# Nanobody edits against a PCP reductase family protein

The target was a PCP reductase family protein from an Omnitrophica bacterium, possibly a single domain of it. Its site was mostly helical, with a nonpolar surface of methionines, phenylalanines and prolines accompanied by several arginines and an aspartate.

Target sequence: MTDSPKVNADFPWDSDAAAKFQEMLRRMPVFARPMAERPVARKAEQLAVAGGQSAVSVRYLIDAFFEVTPFGFHGPMMTDMEAVGLDYRSFGHPRDYTRG

Starting nanobody: QVQLVESGGGLVQAGGSLRLSCAASERISSFPAMGWFRQAPGKEREFVAAIFNSGGITDYADSVKGRFTISRDNNKNTISLQMNSLKPEDTAVYYCAAFEPRDGGTFADLRVHWGQGTQVTVSS

A model of the two together, with the target as the first chain:
Amino acid sequence: MTDSPKVNADFPWDSDAAAKFQEMLRRMPVFARPMAERPVARKAEQLAVAGGQSAVSVRYLIDAFFEVTPFGFHGPMMTDMEAVGLDYRSFGHPRDYTRG
Amino acid sequence: QVQLVESGGGLVQAGGSLRLSCAASERISSFPAMGWFRQAPGKEREFVAAIFNSGGITDYADSVKGRFTISRDNNKNTISLQMNSLKPEDTAVYYCAAFEPRDGGTFADLRVHWGQGTQVTVSS
Repeated sequence: MTDSPKVNADFPWDSDAAAKFQEMLRRMPVFARPMAERPVARKAEQLAVAGGQSAVSVRYLIDAFFEVTPFGFHGPMMTDMEAVGLDYRSFGHPRDYTRG
Repeated sequence: QVQLVESGGGLVQAGGSLRLSCAASERISSFPAMGWFRQAPGKEREFVAAIFNSGGITDYADSVKGRFTISRDNNKNTISLQMNSLKPEDTAVYYCAAFEPRDGGTFADLRVHWGQGTQVTVSS
């Protein structure tokens, strides 16, 4: 019997957010997918709950990726986000191309 | 080009502890992520634990959560895996891994550097 605290174990996801998350994971090598899957999902659910939401939308998936992903991987992450149609700029995450 | 050398493996009875270390030939702060994977005979290499260079974020496979702890020591240029409450099913070769992006790449293009592995055998 586990005593782990249940933090949103069955928290729902918008279908488009779930699909985009799976597309992002499929772009990673299979062995590396576990390194992202749980931490990103956990963070996305936490952010949605903190925002008073009843499900994980694309906004919270994107925010979670930015919070969890090490900075050195933000370039590859954003390139993959563009490829799968996650519009991170519309949610306040500018790509640093304008900084010199 | 980076060399990763694991140490600390061995034979231990169930319920025992071991501490694995991974020494790197380059500064570990250069890698956005590092971690431990393991491979038992006849099985695929599976994720055990990861540590990210920003935010101190760690993650663990469900099978080891609460028993294993990954840590970083920038002064010794190592990552470590403290393994407590060991079980026979933890028997495997444990590999250190370092992850870095390729210039202009995607997650599919990330570069992975593997150590040669260290054997952990847990007897019942």

Numbering runs sequentially along each chain, without an antibody scheme. All structures and binding outcomes here are predictions, with no experimental measurements behind them.

In the starting model, the binder's CDR3 loop set Phe107 against target Met24, Met28, Phe73, Met77 and Asp80. Aromatic framework residues covered target Phe31, Pro34 and Met35, while binder Asp59 and Asp62 paired with target Arg42 and Arg38, respectively. Each variant was made by editing the baseline, meaning the best binder so far, and was compared with it.

## Leu52, Thr100 and Ser106

Leucine in place of Phe52, threonine in place of Glu100 and serine in place of Thr106 left predicted affinity about level, and the baseline stood. Leu52 kept target Pro70 but lost Met35, Ser106 loosened against target Thr79 and Asp80, and position 100 remained peripheral. A new hydrogen bond from binder Ser54 to the backbone of target Val68 may have offset the lost packing.

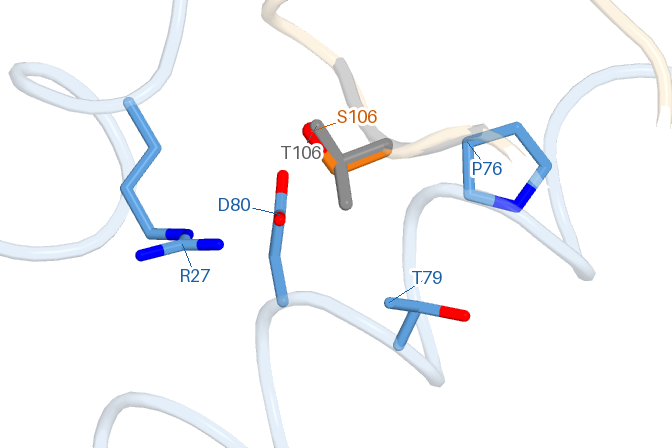
Serine (orange) in place of Thr106 (gray), with target Arg27, Pro76, Thr79 and Asp80 in blue. Throughout, dashed lines are the polar contacts of just the one model drawn; the text counts only contacts that most of the models share.

## Ser100

With serine in place of Glu100, predicted affinity was essentially unchanged, and the edit was not kept. Both side chains only grazed target Phe73.

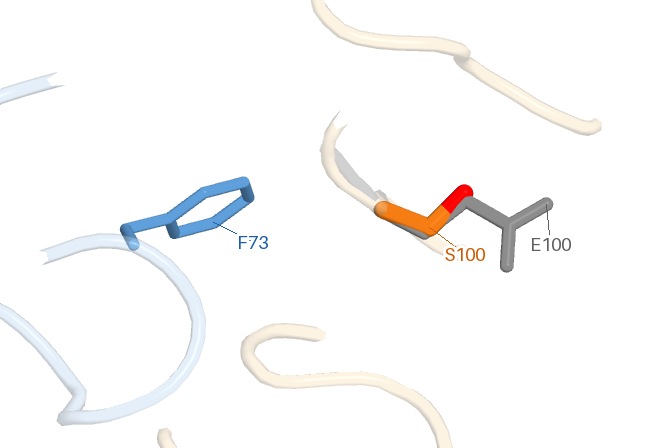
Serine in place of Glu100, beside target Phe73.

## Tyr100, Leu107 and Thr108

Tyrosine in place of Glu100, leucine in place of Phe107 and threonine in place of Ala108 made predicted affinity fall sharply. The complex could not be modelled reliably. Phe107 had occupied a methionine-rich target patch and Ala108 had bonded backbone to backbone with target Arg27, so disturbing either could have been responsible.

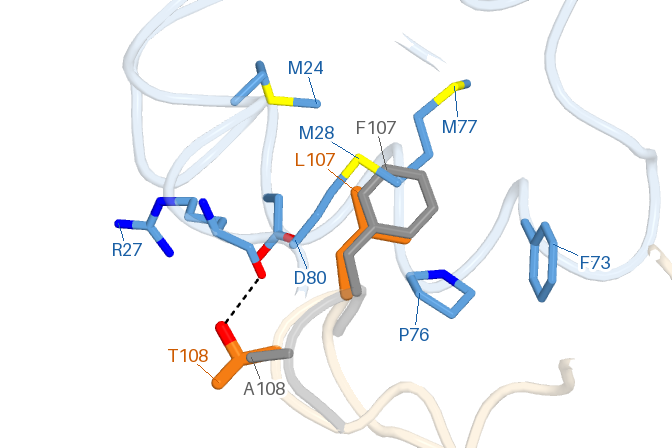
Leucine in place of Phe107 and threonine in place of Ala108, near target Met24, Arg27, Met28 and Met77.

## Phe108

Phenylalanine in place of Ala108 alone brought a large fall in predicted affinity, with no dependable binding geometry. The backbone hydrogen bond to target Arg27 required a close approach, which probably left too little room for an aromatic ring.

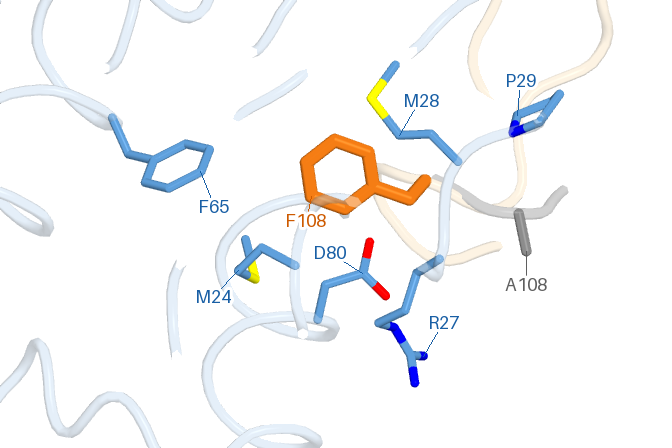
Phenylalanine in place of Ala108, among target Met24, Arg27, Met28 and Pro29.

## Pro102, Asp105 and Ile110

With proline in place of Arg102, aspartate in place of Gly105 and isoleucine in place of Leu110, predicted affinity rose, and this variant became the baseline. Arg102 had made no lasting contact, whereas Pro102 lay against target Phe73 and Pro76. Asp105 gained a backbone hydrogen bond to target Thr79, and Ile110 reached target Phe73 while keeping Pro29, although binder Thr106 lost its packing. Proline and isoleucine suit such nonpolar rings, and adding proline while removing glycine may have stiffened the loop. The separate contributions were unresolved.

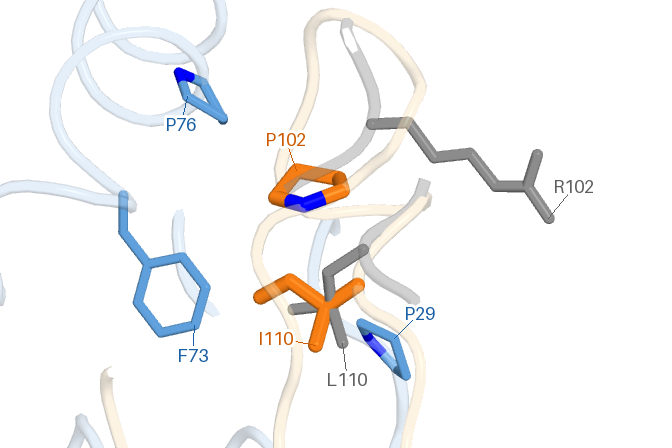
Isoleucine in place of Leu110 and proline in place of Arg102, with target Pro29, Phe73 and Pro76.

## Leu50, Leu57 and His110

Leucine in place of Ala50, leucine in place of Ile57 and histidine in place of Ile110 sent predicted affinity far below the new baseline. Leu50 still met target Met35, but binder Phe47 no longer did, and Leu57 lost target Val68. His110 added target Ala32, while binder Phe99 lost target Phe31. Crowding, or a polar ring on a nonpolar surface, may have outweighed the additions.

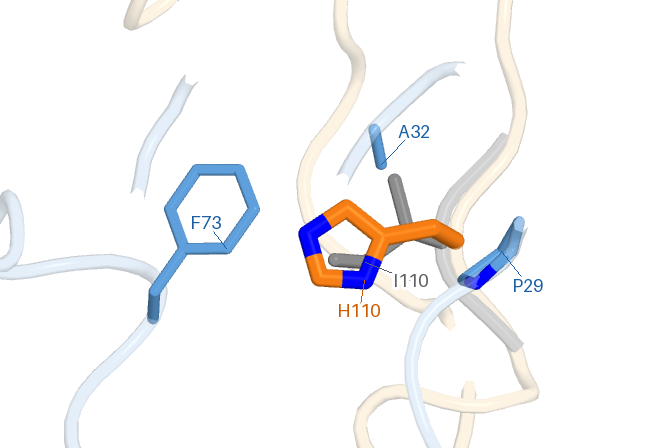
Histidine in place of Ile110, with target Pro29, Ala32 and Phe73.

## Leu32, Met50 and Gln101

The next variant carried leucine in place of Pro32, methionine in place of Ala50 and glutamine in place of Pro101, and its predicted affinity fell steeply. Its placement on the target was uncertain. Pro32 had fitted against target Pro70, Gly72 and Phe73, and Ala50 against target Met35, where larger, more flexible residues may not have fitted.

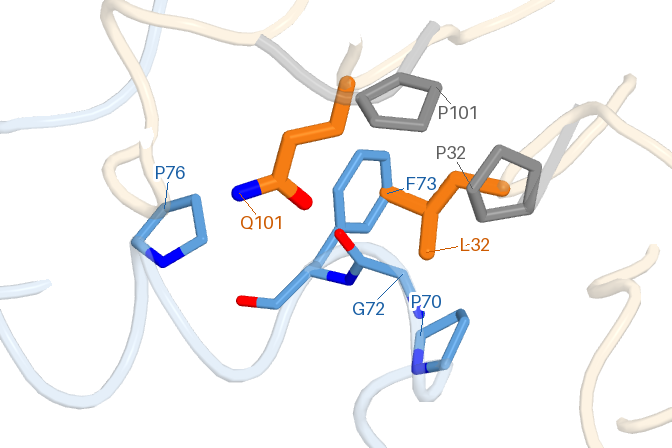
Leucine in place of Pro32 and glutamine in place of Pro101, overlaid on the baseline pose near target Pro70, Gly72, Phe73 and Pro76.

## Ser100 in the edited loop

Serine in place of Glu100 was tried again, and predicted affinity rose, so the edit joined the baseline. The contacts did not explain this, since either residue only brushed target Phe73. The loop had by now lost Arg102 and gained Asp105, so removing a negative charge may have mattered more than before.

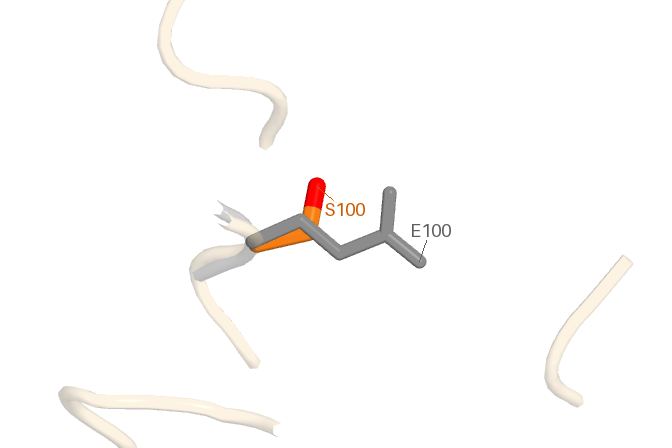
Serine in place of Glu100, with no target residue near enough to draw.

## Leu57, Met101 and Ile107

Combining leucine in place of Ile57, methionine in place of Pro101 and isoleucine in place of Phe107 produced a large fall in predicted affinity. Met101 gained packing with target Phe73 and Pro76, but Leu57 loosened from target Val68. Ile107 picked up target Arg27 and lost Met77, suggesting that it filled this patch less well than the ring had.

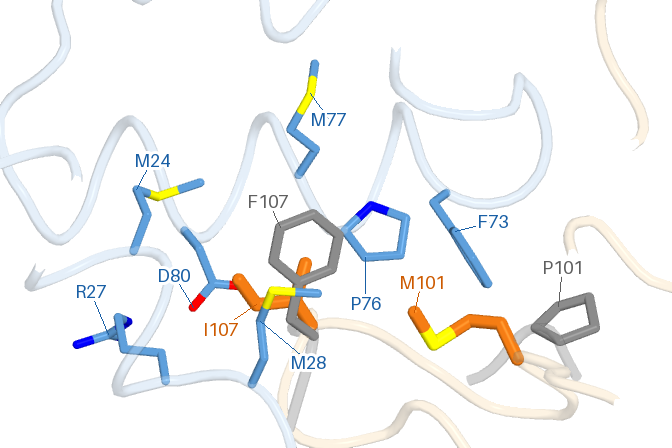
Isoleucine in place of Phe107 and methionine in place of Pro101, with target Met24, Met28, Phe73, Pro76 and Met77.

## Ala58, Tyr105 and Val110

With alanine in place of Thr58, tyrosine in place of Asp105 and valine in place of Ile110, predicted affinity fell greatly. Tyr105 retained the backbone bond to target Thr79, and Val110 still met target Pro29 and Phe73. Position 58 lost a marginal contact with target Arg42 and binder Phe37 left target Met35, but these modest changes did not account for so large a fall.

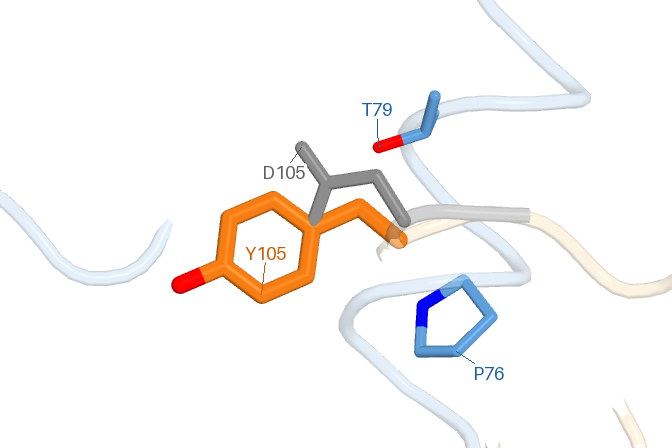
Tyrosine in place of Asp105, beside target Pro76 and Thr79.

## Thr59

Threonine in place of Asp59 lowered predicted affinity. It kept the contact with target Pro39 and added Met35, but a neutral side chain could not preserve the salt bridge to target Arg42. The charge pair was probably worth more than the added packing, although contacts also shifted elsewhere.

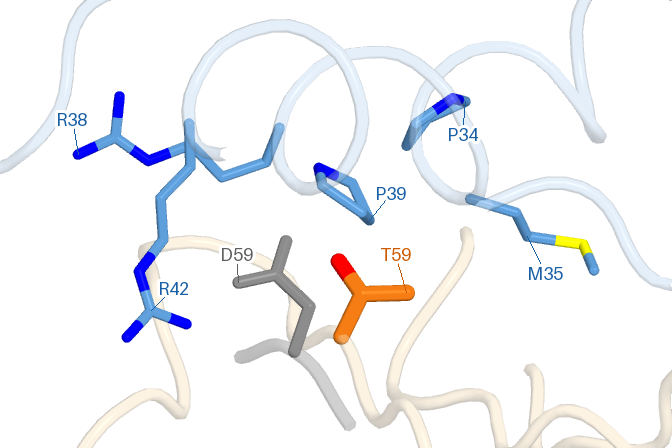
Threonine in place of Asp59, with target Met35, Arg38, Pro39 and Arg42.

## Leu102

With leucine in place of Pro102, predicted affinity fell. Proline had rested against target Phe73 and Pro76, whereas leucine only skimmed the latter. A new backbone hydrogen bond from binder Asp103 to target Arg95 did not make up the difference. Proline's restricted backbone may have shaped the loop in a way that hydrophobicity alone could not.

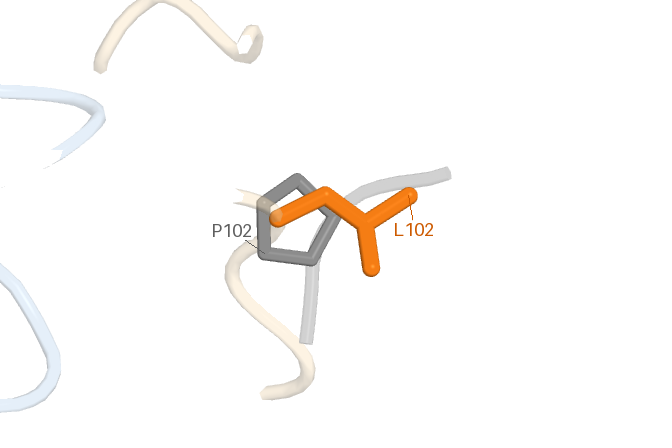
Leucine in place of Pro102, with the baseline binder overlaid on the variant's pose and no target residue in drawing range.

## Leu32

Leucine in place of Pro32, on its own, caused a steep fall in predicted affinity. It still touched target Pro70 and Phe73, but binder Phe52, Ile57 and Asp59 lost their packing with target Pro70, Val68 and Pro39, respectively. Despite new polar contacts elsewhere, the longer side chain seems to have unsettled the fit of CDR2.

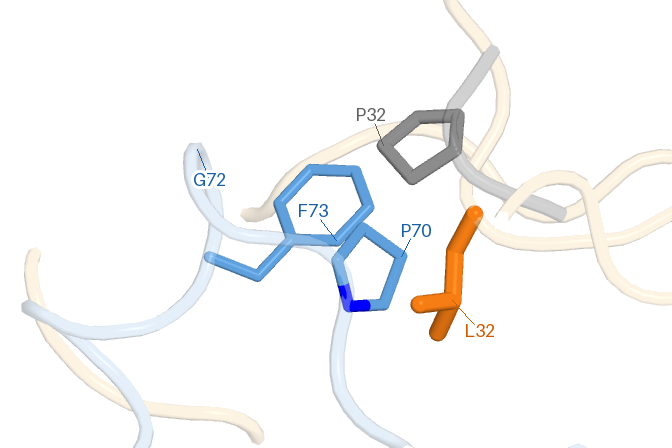
Leucine in place of Pro32, with target Pro70, Gly72 and Phe73.

## Gln52, Phe101 and Gly110

Glutamine in place of Phe52, phenylalanine in place of Pro101 and glycine in place of Ile110 cut predicted affinity heavily. No trustworthy complex emerged. The edits removed the ring that had covered target Val68 and Pro70 and the side chain that had bridged target Pro29 and Phe73, plausibly weakening both nonpolar patches.

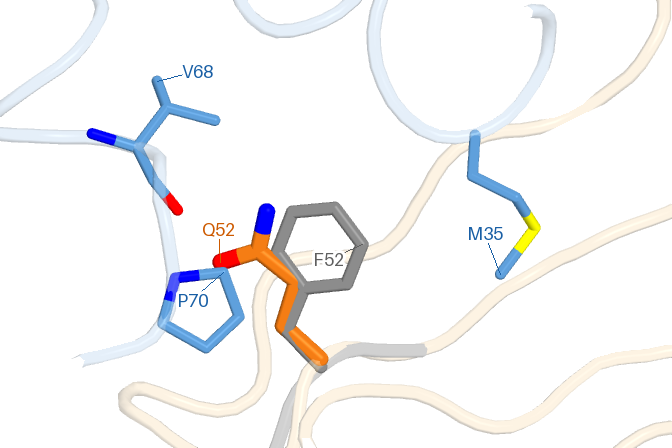
Glutamine in place of Phe52, superimposed on the baseline pose with target Met35, Val68 and Pro70.

## Tyr52, Tyr99 and Ile106

For tyrosine in place of both Phe52 and Phe99, with isoleucine in place of Thr106, predicted affinity fell sharply. The binder could not be positioned with confidence. Both phenylalanines had faced nonpolar target residues, Phe31, Ala32 and Met35 in the case of binder Phe99, so burying added hydroxyl groups may have been costly.

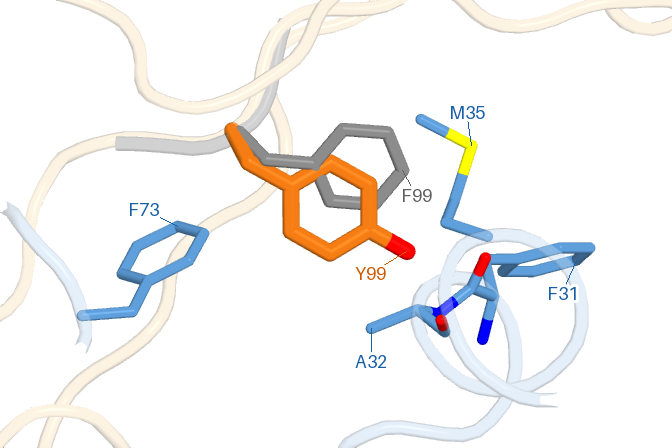
Tyrosine in place of Phe99, overlaid on the baseline pose with target Phe31, Ala32, Met35 and Phe73.

## Ser58, Tyr99 and Arg107

Serine in place of Thr58, tyrosine in place of Phe99 and arginine in place of Phe107 gave much lower predicted affinity. Arg107 formed a salt bridge with target Asp80 and a hydrogen bond to the backbone of target Met24, and Tyr99 bonded to that of target Phe31. However, binder Phe37, Phe47 and Ala50 all lost target Met35. The new bonds probably could not repay that loss and the cost of placing a charge among methionines.

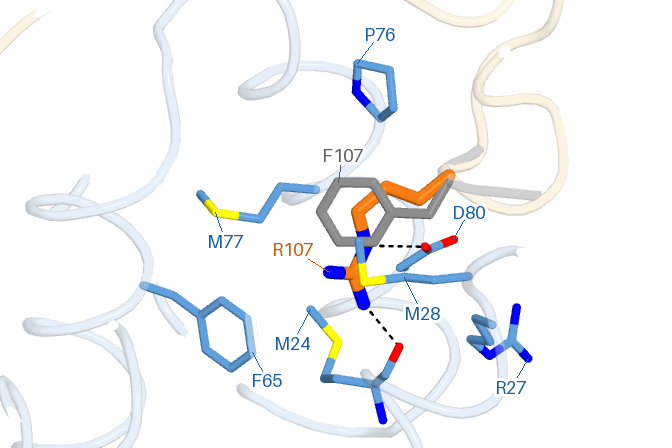
Arginine in place of Phe107, among target Met24, Met28, Met77 and Asp80.

## Val100, Trp105 and Lys107

With valine in place of Ser100, tryptophan in place of Asp105 and lysine in place of Phe107, predicted affinity fell far below the baseline. The model was too uncertain to assign new contacts. A charge in the methionine-rich patch was again a plausible cause, though the other edits may have contributed.

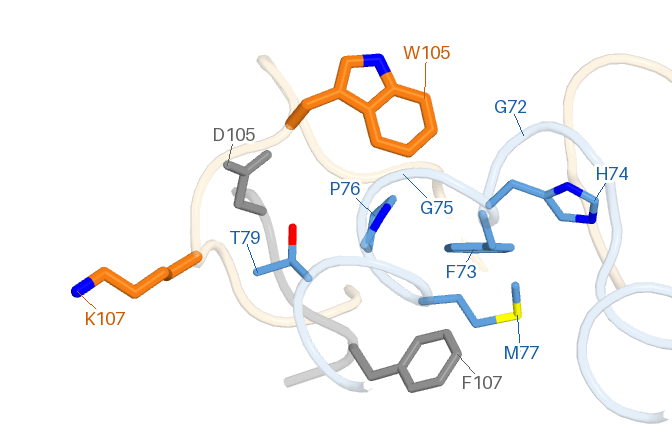
Tryptophan in place of Asp105 and lysine in place of Phe107, near target Phe73, Pro76, Met77 and Thr79.

## Ala100

Alanine in place of Ser100 led to a fall in predicted affinity. The glancing contact with target Phe73 persisted, while binder Phe37 lost target Met35. Serine had now outperformed both glutamate and alanine in this loop, so its small polar side chain may have supported the loop's conformation.

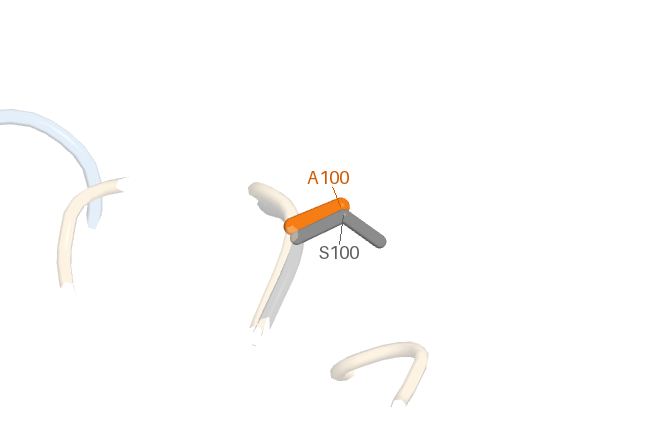
Alanine in place of Ser100, with no target residue close enough to show.

## Leu99, Ala101 and Thr111

Leucine in place of Phe99, alanine in place of Pro101 and threonine in place of Arg111 raised predicted affinity, and all were kept. Leu99 retained target Ala32 and Met35 and exchanged target Phe31 for Phe73, against which Ala101 also settled. Position 111 made no stable contact before or after. Binder Asp59 gained a salt bridge to target Arg38, while binder Pro102 lost its packing. The smaller residues may together have allowed a better fit around target Phe73.

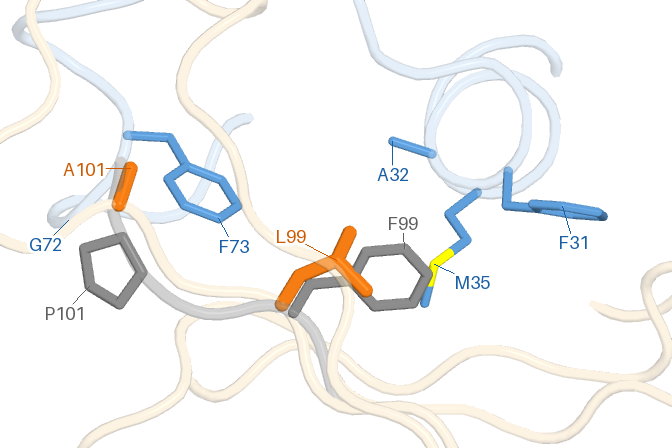
Leucine in place of Phe99 and alanine in place of Pro101, with target Phe31, Ala32, Met35 and Phe73.

## The final design and the target's preferences

This last variant was the best overall, with predicted affinity far above the start and a confidently modelled interface. It carried Leu99, Ser100, Ala101, Pro102, Asp105, Ile110 and Thr111, all in CDR3.

Final nanobody: QVQLVESGGGLVQAGGSLRLSCAASERISSFPAMGWFRQAPGKEREFVAAIFNSGGITDYADSVKGRFTISRDNNKNTISLQMNSLKPEDTAVYYCAALSAPDGDTFADITVHWGQGTQVTVSS

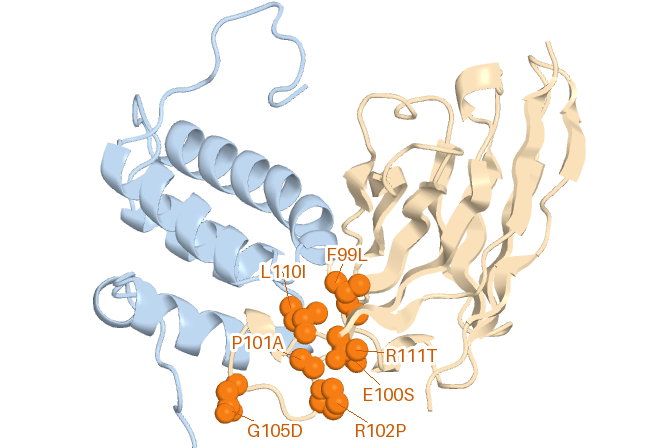
The final complex, with the target pale blue, the binder pale orange and side chains that differ from the start as orange spheres.

The predictions favored a closely fitted, mostly nonpolar CDR3. Its Phe107 occupied the patch formed by target Met24, Met28 and Met77, and every variant replacing it fared far worse, though always alongside other edits. A small Ala108 suited the backbone bond to target Arg27. Aliphatic residues at binder positions 99, 101 and 110 gathered around target Phe73, and binder Asp105 bonded through its backbone to target Thr79. Serine at 100 and proline at 102 were preferred, possibly for loop shape.

Outside CDR3, the favored binder kept a compact Pro32 against target Pro70 and Phe73, with hydrophobic Phe52 and Ile57 over target Val68. Its aromatic Phe37, Phe47 and Trp114 and small Ala50 together covered target Phe31, Pro34 and Met35, and its acidic Asp59 and Asp62 paired with target Arg38 and Arg42.

Single edits showed that the predictions disfavored a bulky ring at binder position 108, leucine for the prolines at 32 and 102, and loss of the acid at 59. Combined edits argued, less directly, against a positive charge at 107 and polar groups on the nonpolar patches, even where these made new hydrogen bonds.